# An antibody Fv against a Sphingomonas DUF1963 protein

## The starting design and how it sat

We start with an antibody Fv whose heavy and light chains both rested on the target, a DUF1963 domain-containing protein from Sphingomonas.

The starting design: VH: QVQLVESGGGVVKPGGSLRVSCVVSGFTFSDSNMHWVRQAPGKGLEWVSSIMSDDNYTNYAESVKGRFTISRDNAKNSLYLQMNSLRAEDTAVYYCARGGSGRGSGGSLDPWGQGTLVTVSS VL: QAVVTQPPSVSGAPGQRVIISCTGSGSSIGGAYDVHWYQQLPGTAPKLLIYGNNKRPSGVPDRFSGSKSGTSASLAITGLQAEDEADYYCQSVYLAPILVFGGGTKLTVL

The target: MTTEKTQGDAAAILKRIGLELPPTAKSEFAEQNSGQDDSARLVAVMPMGDWKALLARLPMPESDQAPFEAEANFHLGADKGQWTPGKAKGLETVQLPWHGGAESLNLGIAPAGQDEVRLFIYWYQL

All structures and binding effects described here came from structure prediction, and none was measured at the bench. Residues are numbered sequentially along each chain, without an antibody numbering scheme.

On the heavy side, CDR-H1 lay along the target loop carrying Q36 and D37. In CDR-H2, heavy D54 and D55 formed salt bridges with target K5 and R41, while heavy Y57 leaned on target Y122 and Y124. CDR-H3 reached both target Q36 and the end of the target chain, L126. On the light side, CDR-L1 covered target P97 and G101, and CDR-L3 met target H75, Q95 and Y124. Each variant was built on the running best and compared with it.

## CDR-H1 and the surrounding loops

The first variant was heavy D31K. The aspartate had rested against target Q36 and shared a backbone hydrogen bond with target D37. This variant ranked better and became the running best. The lysine kept the backbone bond and lay against target G35. Replacing a negative charge with a positive one probably suited a site so close to an acidic target residue.

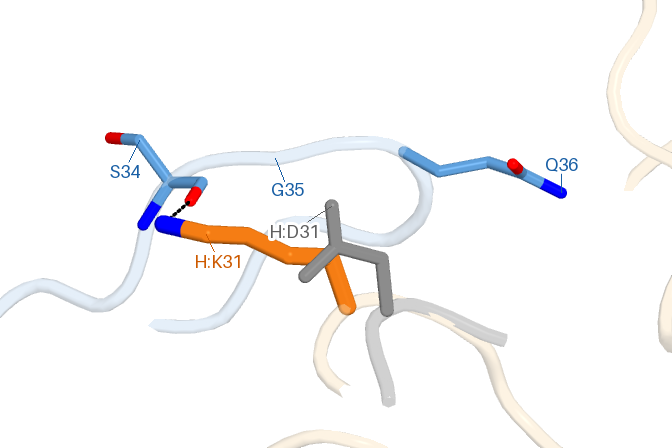
Heavy D31K beside target S34, G35 and Q36, with the old side chain in gray, the new one in orange and target residues in blue. Only one of the repeated predictions is pictured each time, with dashes for its possible hydrogen bonds; the text follows the consensus of the predictions, so the two can differ.

Next came heavy S32E + light A32V. The serine had hydrogen-bonded to target Q36, and the alanine had sat against target P97. The pair underperformed badly in silico and was dropped. The Fv could no longer be placed with confidence. Either larger side chain might have crowded its site, but we cannot tell their effects apart.

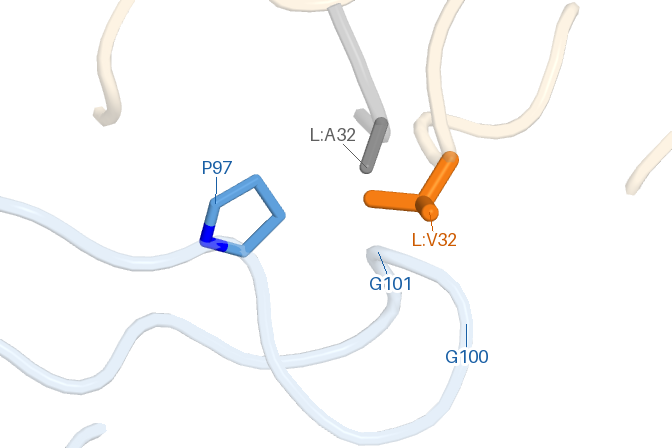
Light A32V with target P97, G100 and G101.

Heavy S101A removed a hydroxyl from a CDR-H3 residue that only grazed target Q36. The ranking hardly moved, so the serine stayed. Alanine made no consistent contact with the target, which suggests that the original touch had contributed little.

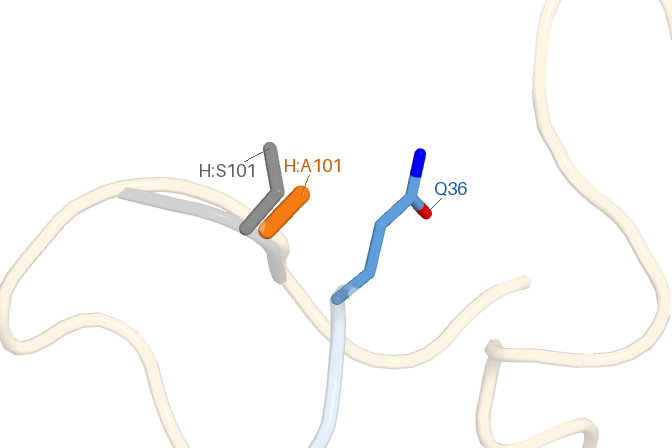
Heavy S101A near target Q36.

## CDR-L3 and the target helix at F74 and H75

Now consider heavy G104T + light L95D. The glycine had brushed target A102, and the leucine had nestled against target F74 and H75. This variant ranked far worse and was set aside. No reliable binding arrangement emerged. Putting a carboxylate against an aromatic patch could have been costly, since a charge must shed water to sit there, but the threonine could also have disturbed CDR-H3.

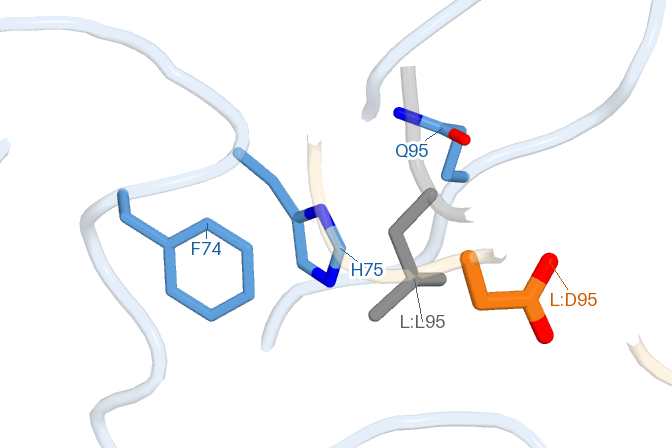
Light L95D with target F74, H75 and Q95, the variant overlaid on the earlier design's pose.

Light L95I changed the same leucine, still lying against target F74 and H75, to its isomer. It outperformed the running best in silico and was carried forward. The isoleucine made only faint contact with target F74, H75 and Q95, so the contacts alone do not explain the gain. Perhaps branching nearer the backbone suited the loop while keeping the site nonpolar.

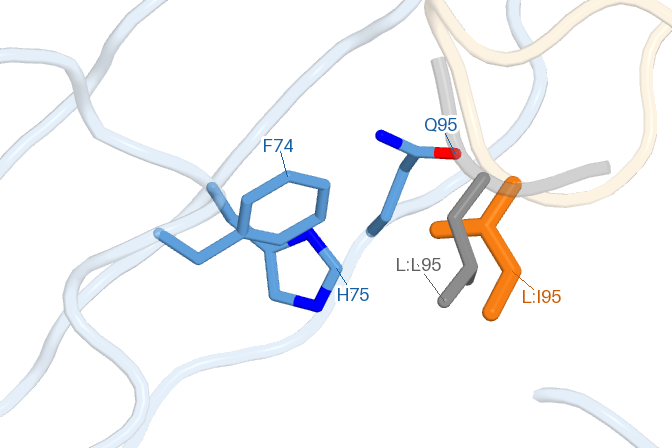
Light L95I with target F74, H75 and Q95.

## CDR-L1 and the heavy-chain loops

Light A32P put proline in place of the alanine that rested on target P97. The result ranked worse, and alanine remained. Proline still met target P97, but light D34 lost its backbone hydrogen bond and its packing with target G101. Across the interface, heavy K31 gained contact with target S34, and heavy S53 with target N33 and D37. The rigid ring may have reshaped CDR-L1 at a cost those gains did not repay.

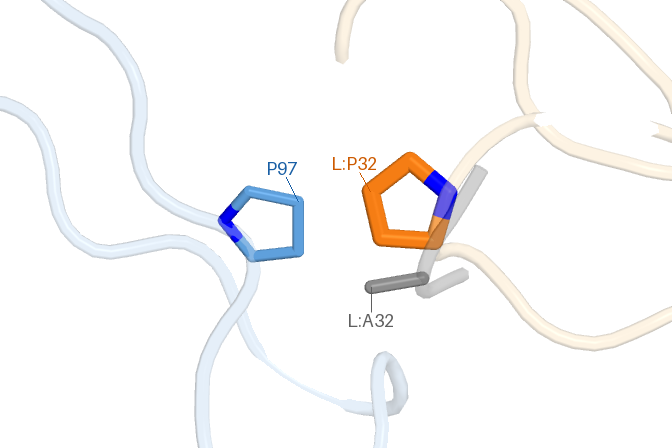
Light A32P beside target P97.

Heavy D54G + G106S altered two loops at once. The aspartate had formed a salt bridge with target R41, and the glycine had skimmed target G101, A102 and L126. The variant ranked far worse and went no further. Its position on the target was uncertain. Losing the charge pair is one plausible cause, and adding a side chain in a confined part of CDR-H3 is another.

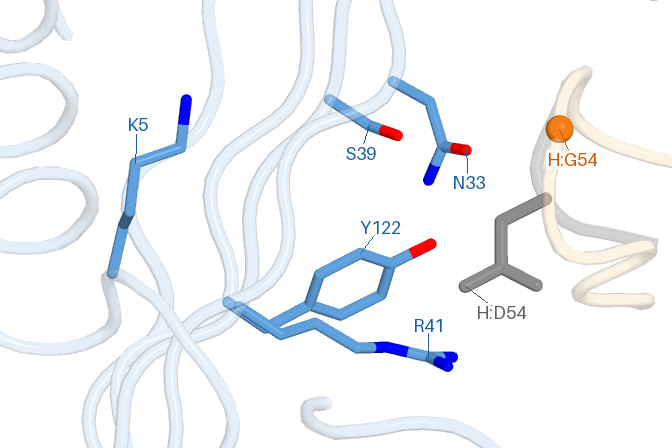
Heavy D54G among target K5, N33, S39, R41 and Y122.

Heavy S32A + light D34A replaced two polar residues. The serine had lightly touched target Q36 and D37, while the aspartate had lain against target G101 and bonded to it backbone to backbone. Together the substitutions ranked better, and both joined the running best.

Heavy A32 kept the faint contacts, and light A34 kept the backbone bond. Target Q36 gained a hydrogen bond from the backbone of heavy G99 and packing from heavy S101, although heavy N56 let go of target A78 and K80. Smaller side chains may have let the loops settle differently, but neither substitution can be credited alone.

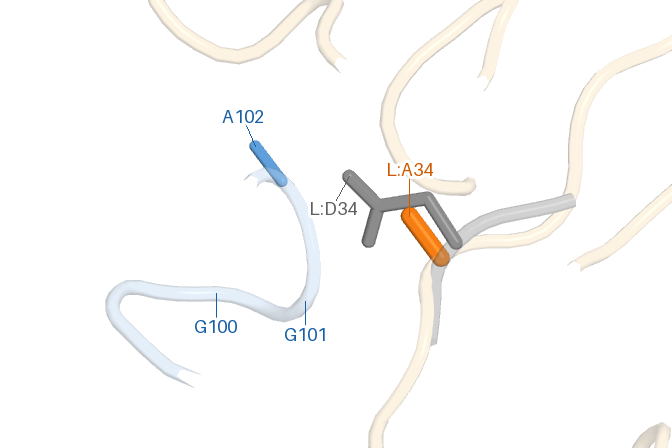
Light D34A with target G100, G101 and A102.

## The target loops at Q36 and G101

We turn to heavy S101V + light A34N. The serine now sat against target Q36, and the alanine held the backbone bond to target G101. In silico, the pair underperformed by a wide margin and was discarded. Valine only brushed target Q36, and heavy G99 lost its bond to that residue. The asparagine touched target G101 and hydrogen-bonded to the backbone of target G100, but the original backbone pairing was gone. The interface may thus have loosened in two places.

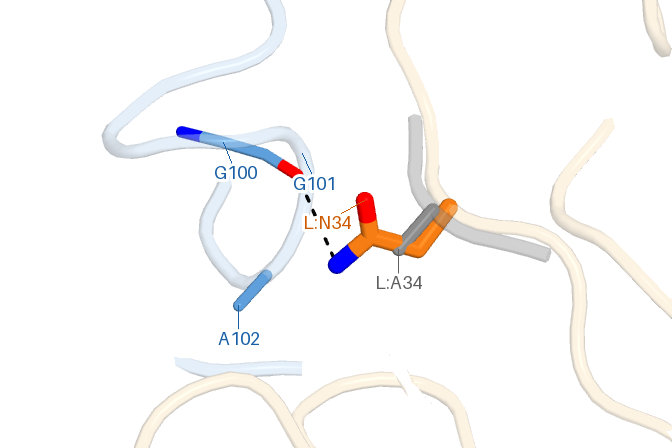
Light A34N, from the double substitution, with target G100, G101 and A102.

What about light A34N alone, replacing that same alanine bonded to target G101? It ranked worse, though less severely than the pair, and was not kept. Again the asparagine lay against target G101 and traded the backbone pairing for a bond to target G100. Light Y33 also lost its packing against target S104. The new hydrogen bond was apparently a poor exchange for the old geometry.

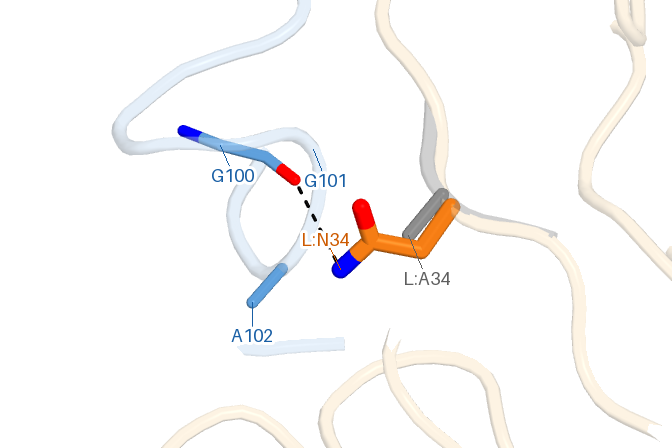
Light A34N as a single substitution, with target G100, G101 and A102.

Heavy S101V alone replaced the serine resting on target Q36. It ranked about level with the running best, which stayed as it was. Valine maintained that contact, and heavy K31 gained interactions with target S34. Meanwhile, heavy G99 lost its bond to target Q36, and heavy Y57 and light I95 lost interactions with target F74. These shifts may have balanced out. Notice that the two substitutions together had cost more than their separate results suggested.

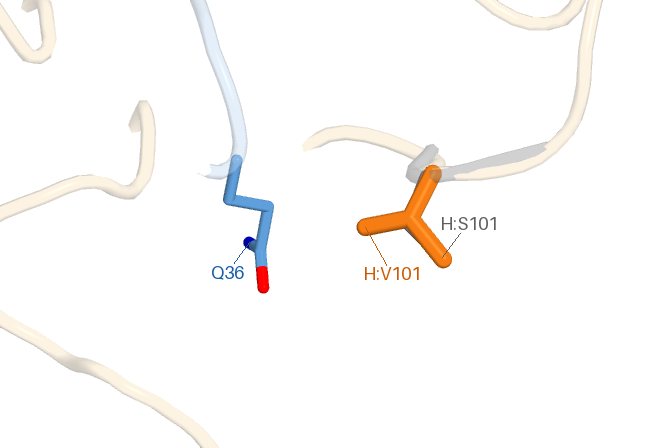
Heavy S101V near target Q36.

## Along CDR-H3

Heavy G107E placed glutamate at a glycine whose backbone had hydrogen-bonded to that of target L126. The variant ranked far worse, so glycine was retained. The prediction gave no dependable placement for the Fv. Such a close backbone approach probably left little room for a long side chain, and the carboxylate ending the target chain may have repelled an acidic one.

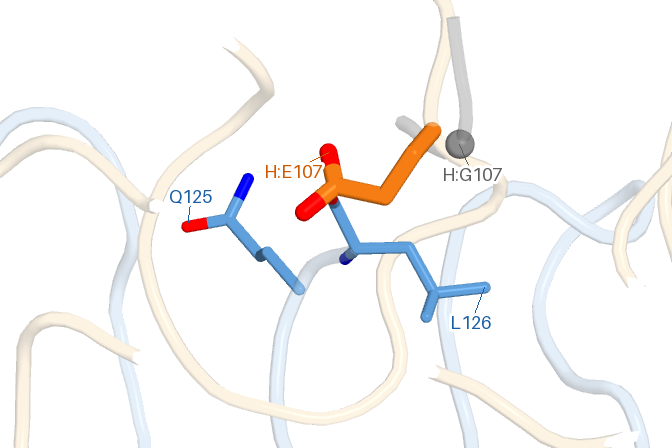
Heavy G107E with target Q125 and L126, the variant overlaid on the earlier design's pose.

Heavy G102R changed another glycine, one with no lasting contact with the target. The ranking was essentially unchanged, and the substitution was not adopted. Arginine found no regular partner either. This position likely faced solvent, where bulk and charge mattered little.

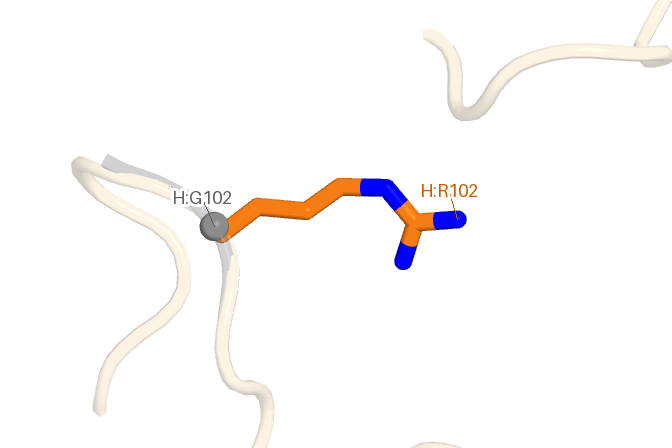
Heavy G102R, with no target residue near enough to be drawn.

At the base of the loop, heavy R98Y replaced an arginine that had leaned on target Q36. This variant underperformed heavily in silico, and the arginine stayed. The modelled complex was too uncertain for new contacts to be read. A rigid aromatic ring may have been unable to support the loop, or to meet target Q36, as the flexible, charged arginine had.

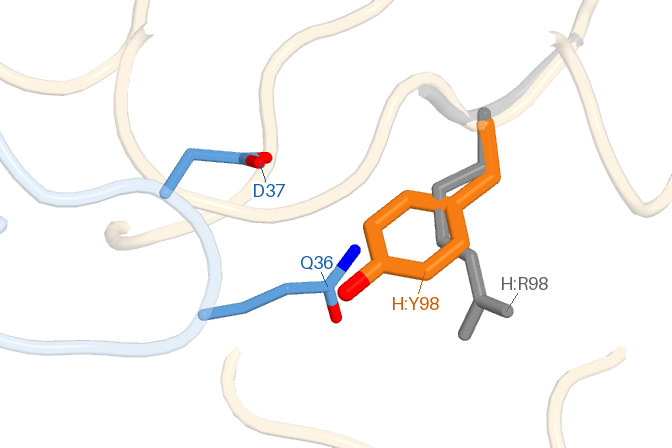
Heavy R98Y with target Q36 and D37, the variant overlaid on the earlier design's pose.

Heavy G106Y revisited the glycine that grazed target G101, A102 and L126. It ranked far worse and was left behind. No trustworthy pose was found, just as when serine had occupied this position alongside heavy D54G. Both results fit a site with little spare room, or one needing glycine's flexibility, though only tyrosine was tested alone.

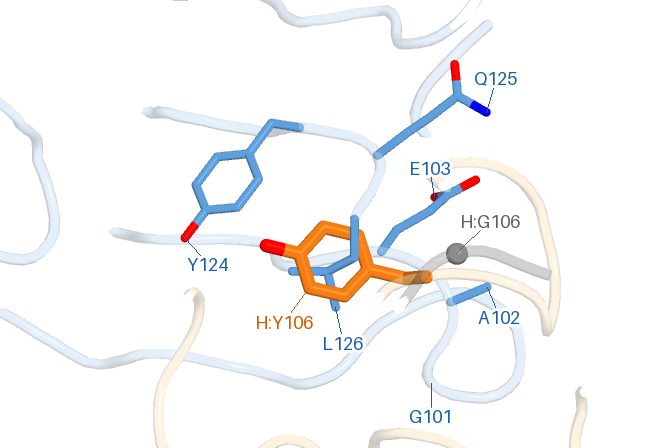
Heavy G106Y among target G101, A102, E103, Y124, Q125 and L126.

## CDR-L1 at target G101

Light A34G removed the methyl group from the alanine whose backbone paired with target G101. The variant ranked far worse, and alanine was kept. Glycine had no stable contact with the target, although heavy K31 now touched target T3 and light A96 touched target L126. A backbone bond can depend on the side chain beside it, and glycine probably left this loop too flexible to hold one.

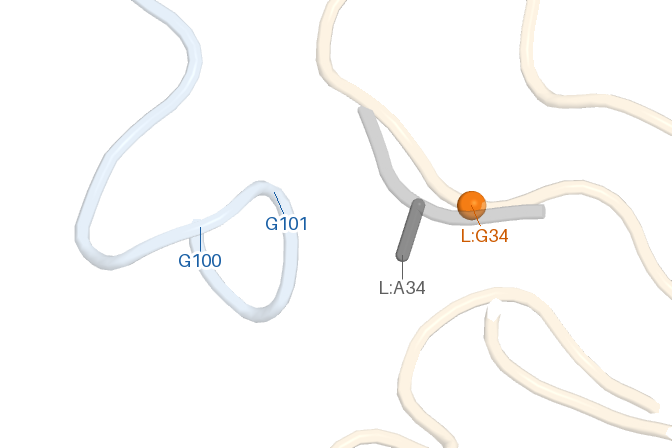
Light A34G with target G100 and G101.

## The whole interface

The overall best design carried heavy D31K + S32A and light D34A + L95I. It ranked far better than the start, and its interface was predicted with moderate confidence.

Its sequence: VH: QVQLVESGGGVVKPGGSLRVSCVVSGFTFSKANMHWVRQAPGKGLEWVSSIMSDDNYTNYAESVKGRFTISRDNAKNSLYLQMNSLRAEDTAVYYCARGGSGRGSGGSLDPWGQGTLVTVSS VL: QAVVTQPPSVSGAPGQRVIISCTGSGSSIGGAYAVHWYQQLPGTAPKLLIYGNNKRPSGVPDRFSGSKSGTSASLAITGLQAEDEADYYCQSVYIAPILVFGGGTKLTVL

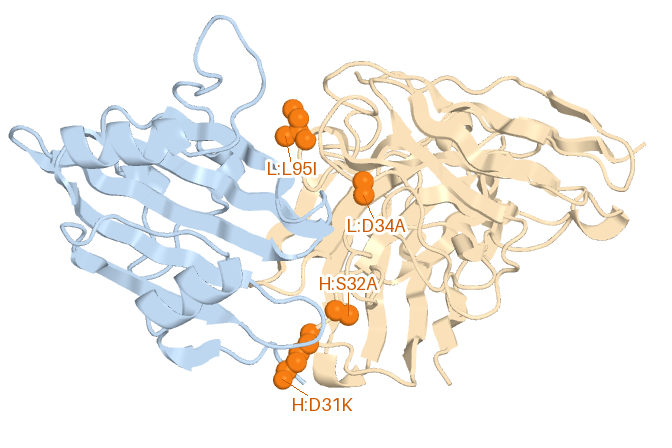
The whole final complex, with the target in pale blue, the binder in pale orange and the side chains that differ from the start as orange spheres.

So what did this target want? The predictions favored close backbone pairing: heavy K31 with target D37, heavy G107 with target L126, and light A34 with target G101. At heavy 31 they preferred lysine to aspartate, and in the final model it also formed a salt bridge with target E4. At light 34 they preferred alanine to asparagine or glycine, and at light 95, beside target F74, isoleucine to leucine.

Side chains carried the rest of the modelled interface. Acidic heavy D54 paired with target R41, heavy R98 lay against target Q36, and heavy N33 linked target D37 with the end of the target chain. Heavy Y57 covered target Y122 and Y124, while light Y33 covered target P97 and L126. Those last three binder residues were never varied, so their importance rests on contacts alone.

The predictions also favored glycine at heavy 106 and 107, and the best design had alanine at position 32 of both chains. Heavy 101 and 102 tolerated single substitutions without benefit. The changes to avoid, by these predictions, were bulk beside the end of the target chain, tyrosine at heavy 98 and proline at light 32. Acids at heavy 32 or light 95, and removal of heavy D54, also looked risky, though each was seen only alongside another substitution.